# Substitutions in a minibinder against an archaeal Toprim domain protein

The site on this Toprim domain-containing protein from a Candidatus Bathyarchaeota archaeon posed a mixed chemical problem: its helices presented nonpolar surface amid many lysines and arginines, so a binder had to accommodate both. All structures and binding outcomes described here came from computation, and none was measured.

Target sequence: MSTRLQDKKEKLTNLLELLAEESKSGIPIVVEGKKDIKTLRRLGIKGIIITAKTEGKSFLNVISEIKKIKSSNTILLLDFDKRGKQSTRYLQKNLEYHKIKCNLTYWKKLMALTSKEIQFIESLDVYLFNLNNKISKNNFII

Starting binder, an acidic three-helix protein of 70 residues: QSELEEAERLFDDFFDRFFALMPEAYGGDDDDDDDEDAAMDRLDNIYDNFFDWLDRNYPDYFDDLGRLLQ

The predicted pose of the binder on its target:
Amino acid sequence: MSTRLQDKKEKLTNLLELLAEESKSGIPIVVEGKKDIKTLRRLGIKGIIITAKTEGKSFLNVISEIKKIKSSNTILLLDFDKRGKQSTRYLQKNLEYHKIKCNLTYWKKLMALTSKEIQFIESLDVYLFNLNNKISKNNFII
Amino acid sequence: QSELEEAERLFDDFFDRFFALMPEAYGGDDDDDDDEDAAMDRLDNIYDNFFDWLDRNYPDYFDDLGRLLQ
Repeated sequence: MSTRLQDKKEKLTNLLELLAEESKSGIPIVVEGKKDIKTLRRLGIKGIIITAKTEGKSFLNVISEIKKIKSSNTILLLDFDKRGKQSTRYLQKNLEYHKIKCNLTYWKKLMALTSKEIQFIESLDVYLFNLNNKISKNNFII
Repeated sequence: QSELEEAERLFDDFFDRFFALMPEAYGGDDDDDDDEDAAMDRLDNIYDNFFDWLDRNYPDYFDDLGRLLQ
């Protein structure tokens, strides 16, 4: 029991650490909305984060923002629900048409670790907090 | 159109099957990182091959999806 929870926590924290390193290196992360930015900042992500879905904002704005920072790469980190999956593929296709390479590795791996329990990027910090609490409770003596 | 409905069905079916495979490949307790990397590479190829196929056989789907996501 605790081995599975500890293994999941270890994989999740390692993945977030790698994401933070990529973000620090200047690779922009595309998320769905402003609440996702807040969550990623609380998880230690400090680089450029671009929102894909903001009132009055279109997909062309995402491409423009990536080009302004002169990046040929981006990390897509949208939500795990049906709309997020559709948006991820739509953005990937259009960004690659504009010669921007899309990294979906973090999205796929985070979904594998968490999608049975959460559907939104904005839930990751609370999810990790609750996972730590489950591990601490299992270590109770007496 | 019925082609768009079929493409939507295939998209949904793919993700159901694809994410059923993900826990075996990545979310397990296996400590062998090389086997995990190889399994993830196979899943990435399955992902890419499906969408390459979908784009060829249903080229209008993602244009129509773009209108819906706007």

Each variant was compared with the parent sequence, meaning the best design up to that point. All substitutions were in the binder.

Variant 1. D52R/L65P was predicted to weaken binding, and no reliable pose emerged. Binder Asp52 had grazed target Arg89, and Leu65 had rested on target Gln86. Arginine may have met charge repulsion, or proline may have disrupted helix 3. The starting design remained the parent.

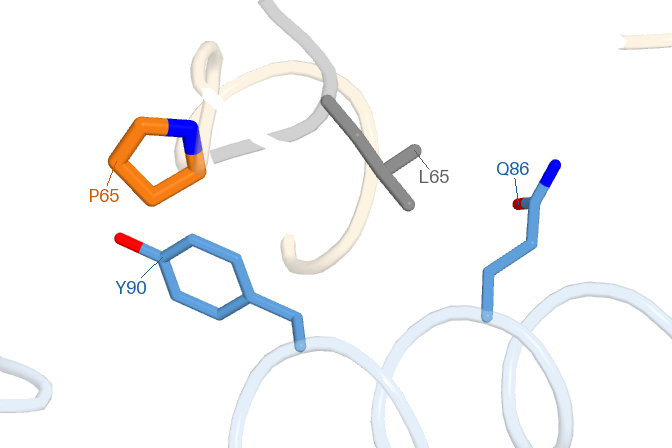
L65P overlaid on the earlier pose near Gln86 and Tyr90, with the old side chain gray, the new one orange and target residues blue. The close-ups each come from a single predicted structure, whose polar contacts are dashed; a bond that most other predictions lack is treated as absent in the text.

Variant 2. With D29L/D44I, computed binding went down and the pose became uncertain. Loop residue Asp29 had formed a salt bridge with target Arg4, as had Asp44 in helix 2 with target Lys108. Nonpolar replacements could not pair with these charges, a plausible cost.

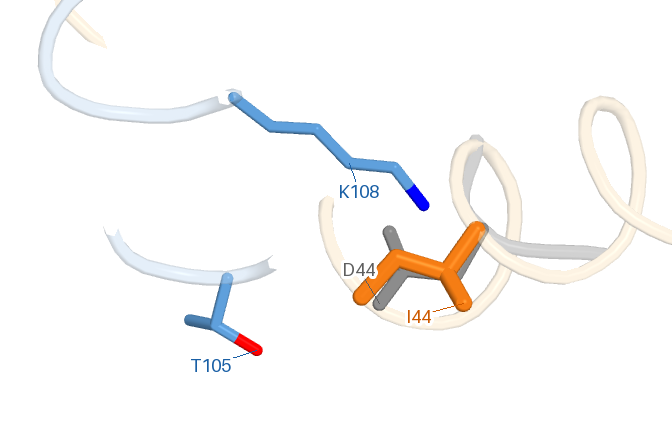
D44I overlaid on the earlier pose near target Thr105 and Lys108.

Variant 3. F51W/L65S/L69H was predicted to be harmful. Binder Phe51 had lain against target Arg89, Leu65 against Gln86, and Leu69 against Arg83, Ser87 and Tyr90. Added bulk at 51 or polarity in helix 3 could have spoiled this packing, but no dependable pose showed which.

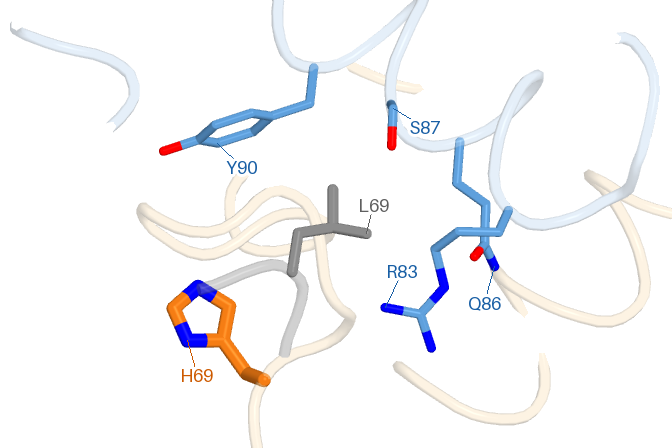
L69H overlaid on the earlier pose near target Arg83, Gln86, Ser87 and Tyr90.

Variant 4. Y26N/E36Q/Y47E lowered computed binding and left the binder's placement unresolved. Its Tyr26 had covered target Lys109, Ala112 and Leu113, Tyr47 had covered Leu104 and Lys108, and Glu36 had paired with Lys11. Losing the rings probably removed useful packing, although the lost charge could not be excluded.

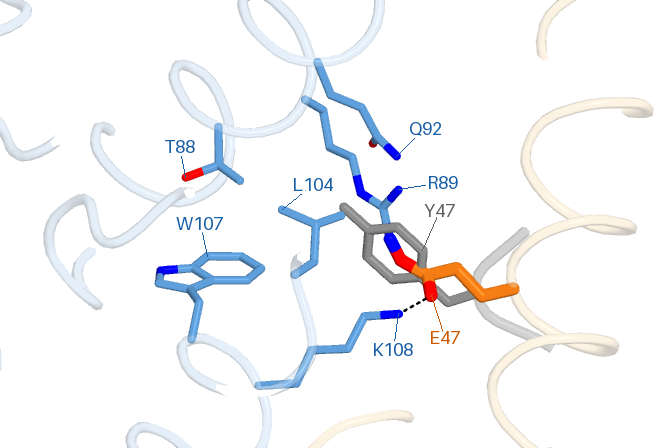
Y47E near target Thr88, Arg89, Gln92, Leu104, Trp107 and Lys108.

Variant 5. F11S/D29M/L65N was predicted to weaken binding, with no trustworthy pose. It removed the packing of binder Phe11 on target Lys85 and Gln86, the Asp29 salt bridge to target Arg4, and the leucine beside target Gln86. Their separate costs were unknown.

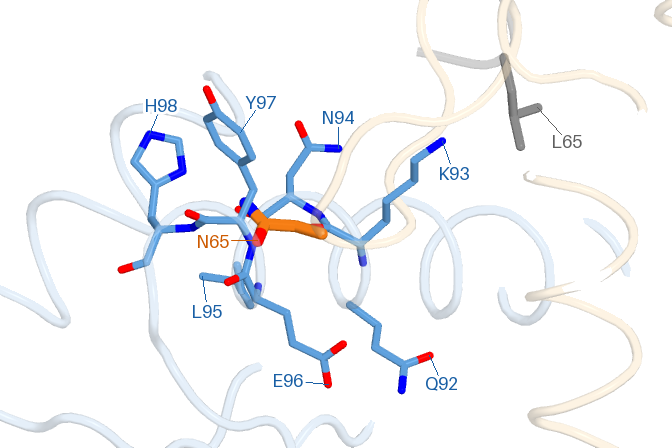
L65N overlaid on the earlier pose, with target residues Gln92 through His98 drawn.

Variant 6. D37E/F62L was predicted to strengthen binding. Binder position 37 made no stable target contact before or after. In helix 3, Leu62 kept phenylalanine's contacts with target Tyr90 and Lys93 but lost Arg89. Binder Leu65 gained Tyr90, while Asp55 stopped packing on Lys93. The smaller side chain may have let the helix settle against Tyr90, though neither substitution was tested alone. This variant became the parent sequence.

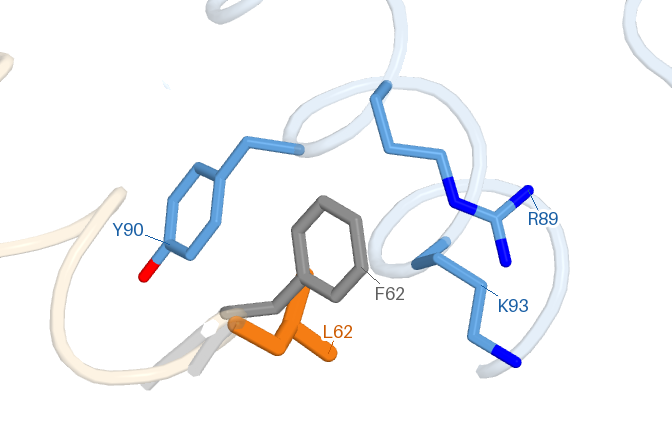
F62L near target Arg89, Tyr90 and Lys93.

Variant 7. L69R sent computed binding sharply down, leaving no reliable pose. Binder Leu69 had nestled among target Arg83, Gln86, Ser87 and Tyr90. A long, positive side chain probably fitted poorly there, especially beside Arg83.

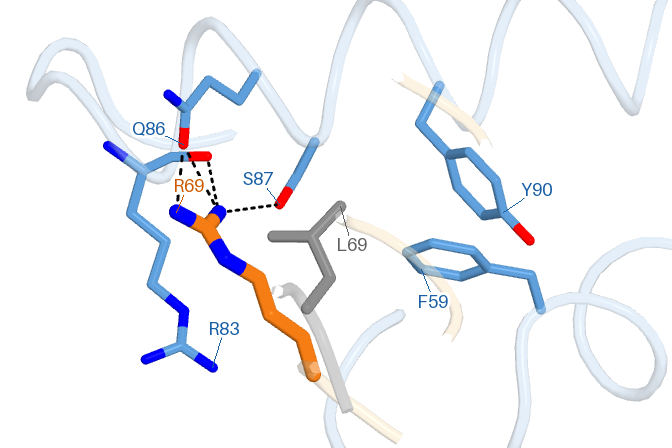
L69R near target Phe59, Arg83, Gln86, Ser87 and Tyr90.

Variant 8. L69V was predicted to be very harmful, and the pose was again uncertain. Valine kept the position nonpolar, but it is shorter than leucine and less suited to helices. Together with the arginine result, this suggested that the pocket by target Tyr90 required a particular shape as well as hydrophobicity.

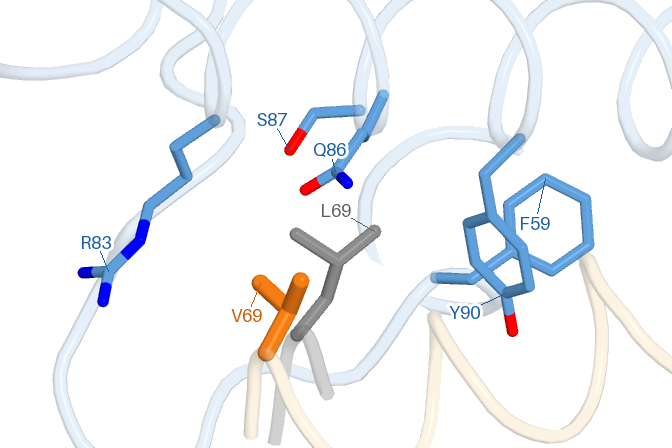
L69V near target Phe59, Arg83, Gln86, Ser87 and Tyr90.

Variant 9. Computed binding went down with L68F. Binder Leu68 had only brushed target Arg83 and Gln86, and phenylalanine found no lasting contact. Binder Gly27 gained a backbone hydrogen bond to target Lys11, but Tyr26 lost packing on Lys11 and Leu65 on Tyr90. The ring may have shifted helix 3.

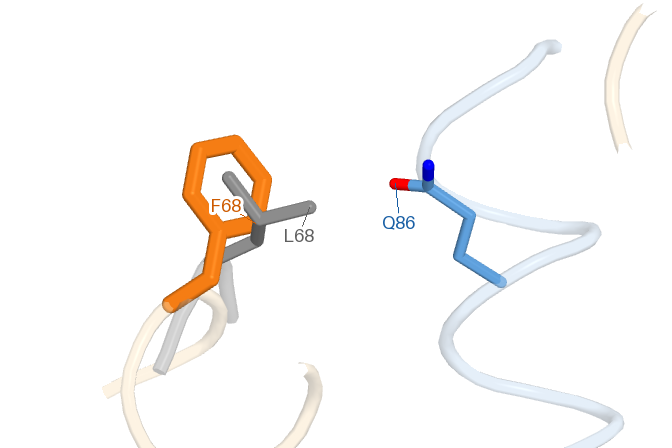
L68F near target Gln86.

Variant 10. F11E/E36I was predicted to be harmless, with binding about unchanged. Binder Glu11 only skimmed target Gln86 and Arg89, whereas phenylalanine had packed on Lys85 and Gln86. Ile36 replaced a salt bridge to target Lys11 with packing, and binder Leu65 lost target Tyr90. Either the old contacts were dispensable or the effects offset each other. The parent sequence was retained.

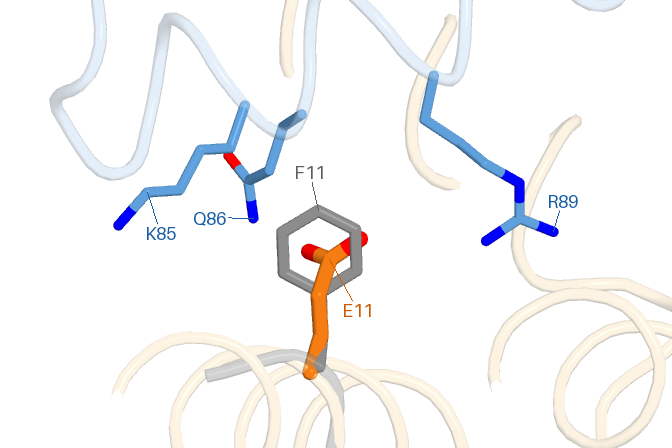
F11E near target Lys85, Gln86 and Arg89.

Variant 11. Y61D was predicted to weaken binding greatly and gave no dependable pose. Binder Tyr61 had made only marginal contact with target Gln86, so the contacts did not explain the loss. The ring may have supported the binder's own fold.

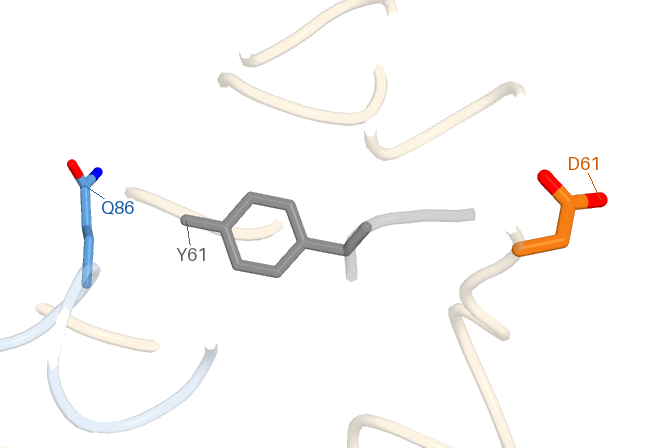
Y61D overlaid on the earlier pose near target Gln86.

Variant 12. For M40Y/F51I, computed binding fell steeply and the pose was unresolved. Binder Met40 and Phe51 had packed on target Lys109 and Arg89, respectively. A rigid tyrosine or a β-branched isoleucine may have matched these long side chains poorly.

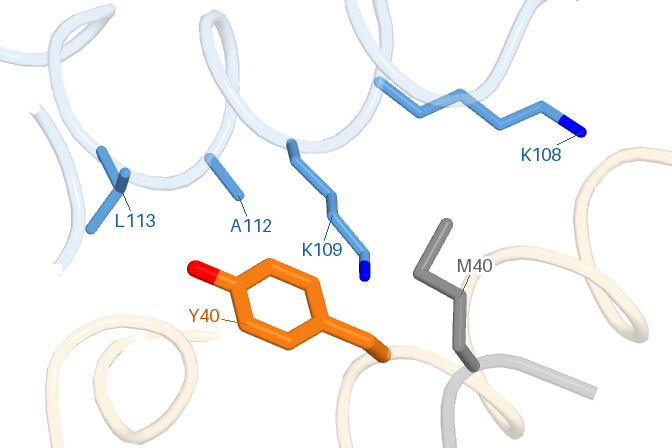
M40Y near target Lys108, Lys109, Ala112 and Leu113.

Variant 13. G27D/D44Q was predicted to be strongly harmful, with no reliable placement. Binder Gly27, lightly touching target Lys11, may have provided necessary loop flexibility. Glutamine at 44 removed the charge paired with target Lys108, as isoleucine had in variant 2, but neither replacement was isolated.

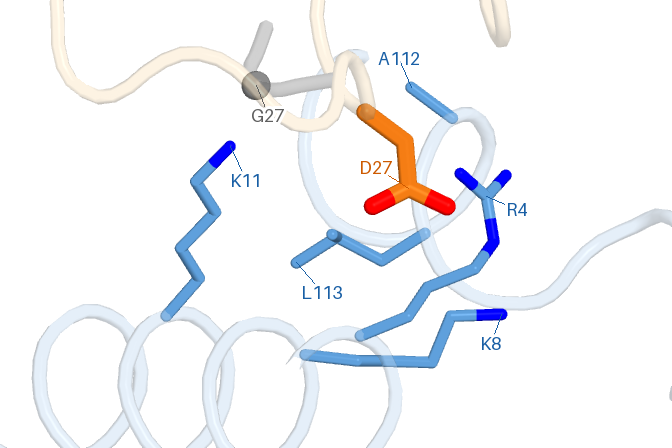
G27D near target Arg4, Lys8, Lys11, Ala112 and Leu113.

Variant 14. Computed binding dropped far with M22N/Q70S, and the pose was uncertain. Binder Met22 in helix 1 had packed on target Lys108 and Ala112, while terminal Gln70 had scarcely reached target Gly56. A short, polar asparagine on that packing surface seemed the likelier cause.

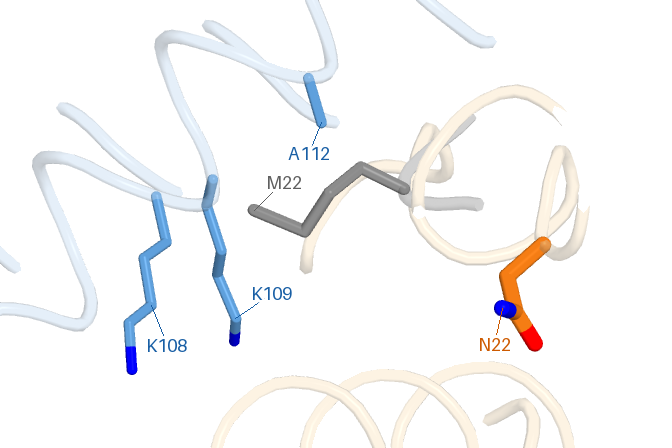
M22N overlaid on the earlier pose near target Lys108, Lys109 and Ala112.

Variant 15. M22L was predicted to strengthen binding greatly. Leucine kept target Lys108 and Ala112 and added Met111. Binder Phe19 gained packing on target Trp107, Pro23 gained Ala112, and Gly28 made a backbone hydrogen bond to Lys11. Binder Glu8 lost its hydrogen bond to target Gln86, and Asp12 and Phe19 lost packing on Lys82 and Ser115, respectively. Leucine, nonpolar but less flexible than methionine, probably seated helix 1 better. This became the parent sequence.

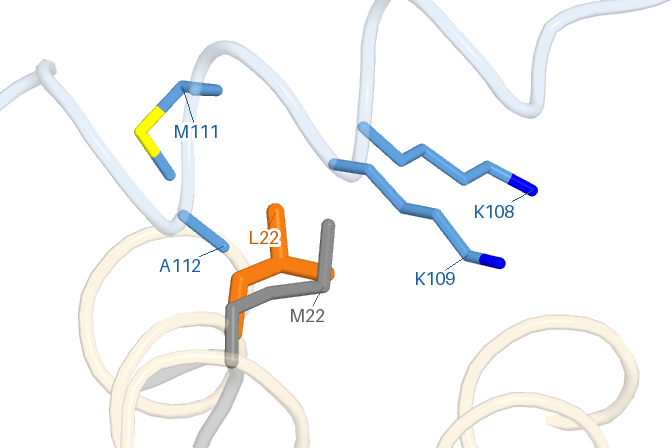
M22L near target Lys108, Lys109, Met111 and Ala112.

Variant 16. With F15W/F19Y/P23R, computed binding went up. Binder Trp15 kept target Lys85 and Trp107 and added Met111. Tyr19 retained Met111 but gave up Phe80, Lys85 and Trp107, forming hydrogen bonds to target Ser115 and the Lys116 backbone. Arg23 lost proline's contact with target Ala112 and sat near the like-charged Lys116. Elsewhere, binder Glu8 and Tyr47 gained packing on target Lys82 and Trp107, and Asp52 paired with Arg89. Binder Phe11 lost target Arg89, and Leu22 lost Met111 and Ala112. The larger ring and new hydrogen bonds may have outweighed the losses, but individual contributions were unresolved. All three substitutions were kept.

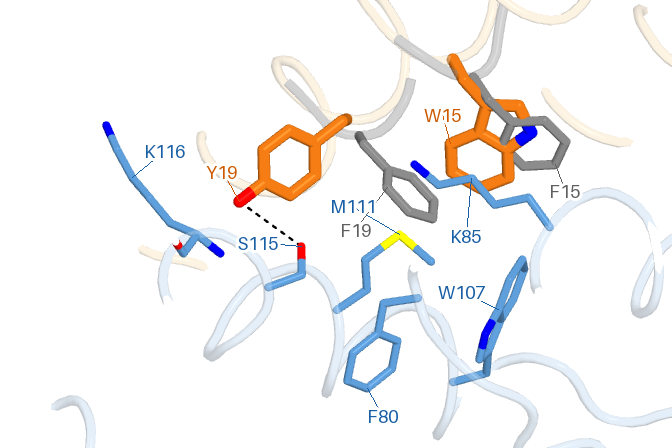
F19Y and F15W near target Phe80, Lys85, Trp107, Met111, Ser115 and Lys116.

The best design overall was variant 16, carrying F15W/F19Y/M22L/P23R/D37E/F62L. It had a confidently modelled interface and was predicted to bind far better than the start.

Final sequence: QSELEEAERLFDDFWDRFYALLREAYGGDDDDDDDEEAAMDRLDNIYDNFFDWLDRNYPDYLDDLGRLLQ

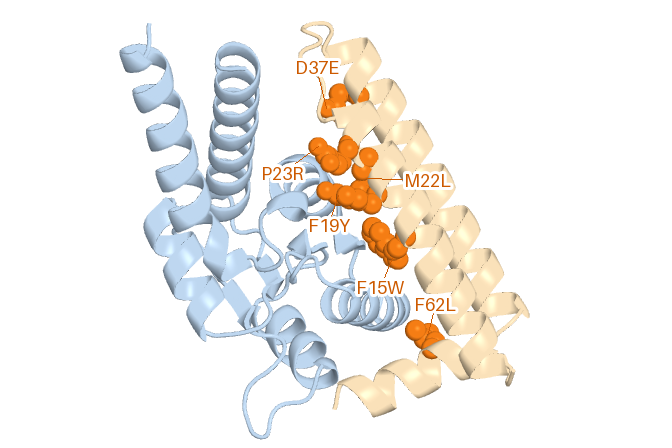
The final complex, with the target pale blue, the binder pale orange and side chains differing from the start as orange spheres.

The predictions favored well-fitted nonpolar side chains on two target patches. Around target Trp107 to Ser115, these were binder Leu22, the clearest single gain, and aromatics at 15, 19, 26 and 47, with Tyr19 also hydrogen bonding. Around target Tyr90, they were leucines at 62, 65 and especially 69. Binder Met40 and Phe51 covered target Lys109 and Arg89.

Acidic residues complemented the surrounding charges in the final model: binder Glu8 and Asp12 paired with target Lys82, Glu36 with Lys11, Glu37 with Lys109, Asp44 with Lys108, and Asp52 and Asp55 with Arg89. Phe11 and Glu36, however, appeared replaceable together. The predictions argued against arginine or valine at binder position 69, phenylalanine at 68 and aspartate at 61. On the weaker evidence of combined substitutions, they also disfavored making positions 22 or 65 polar and removing the charge at 44.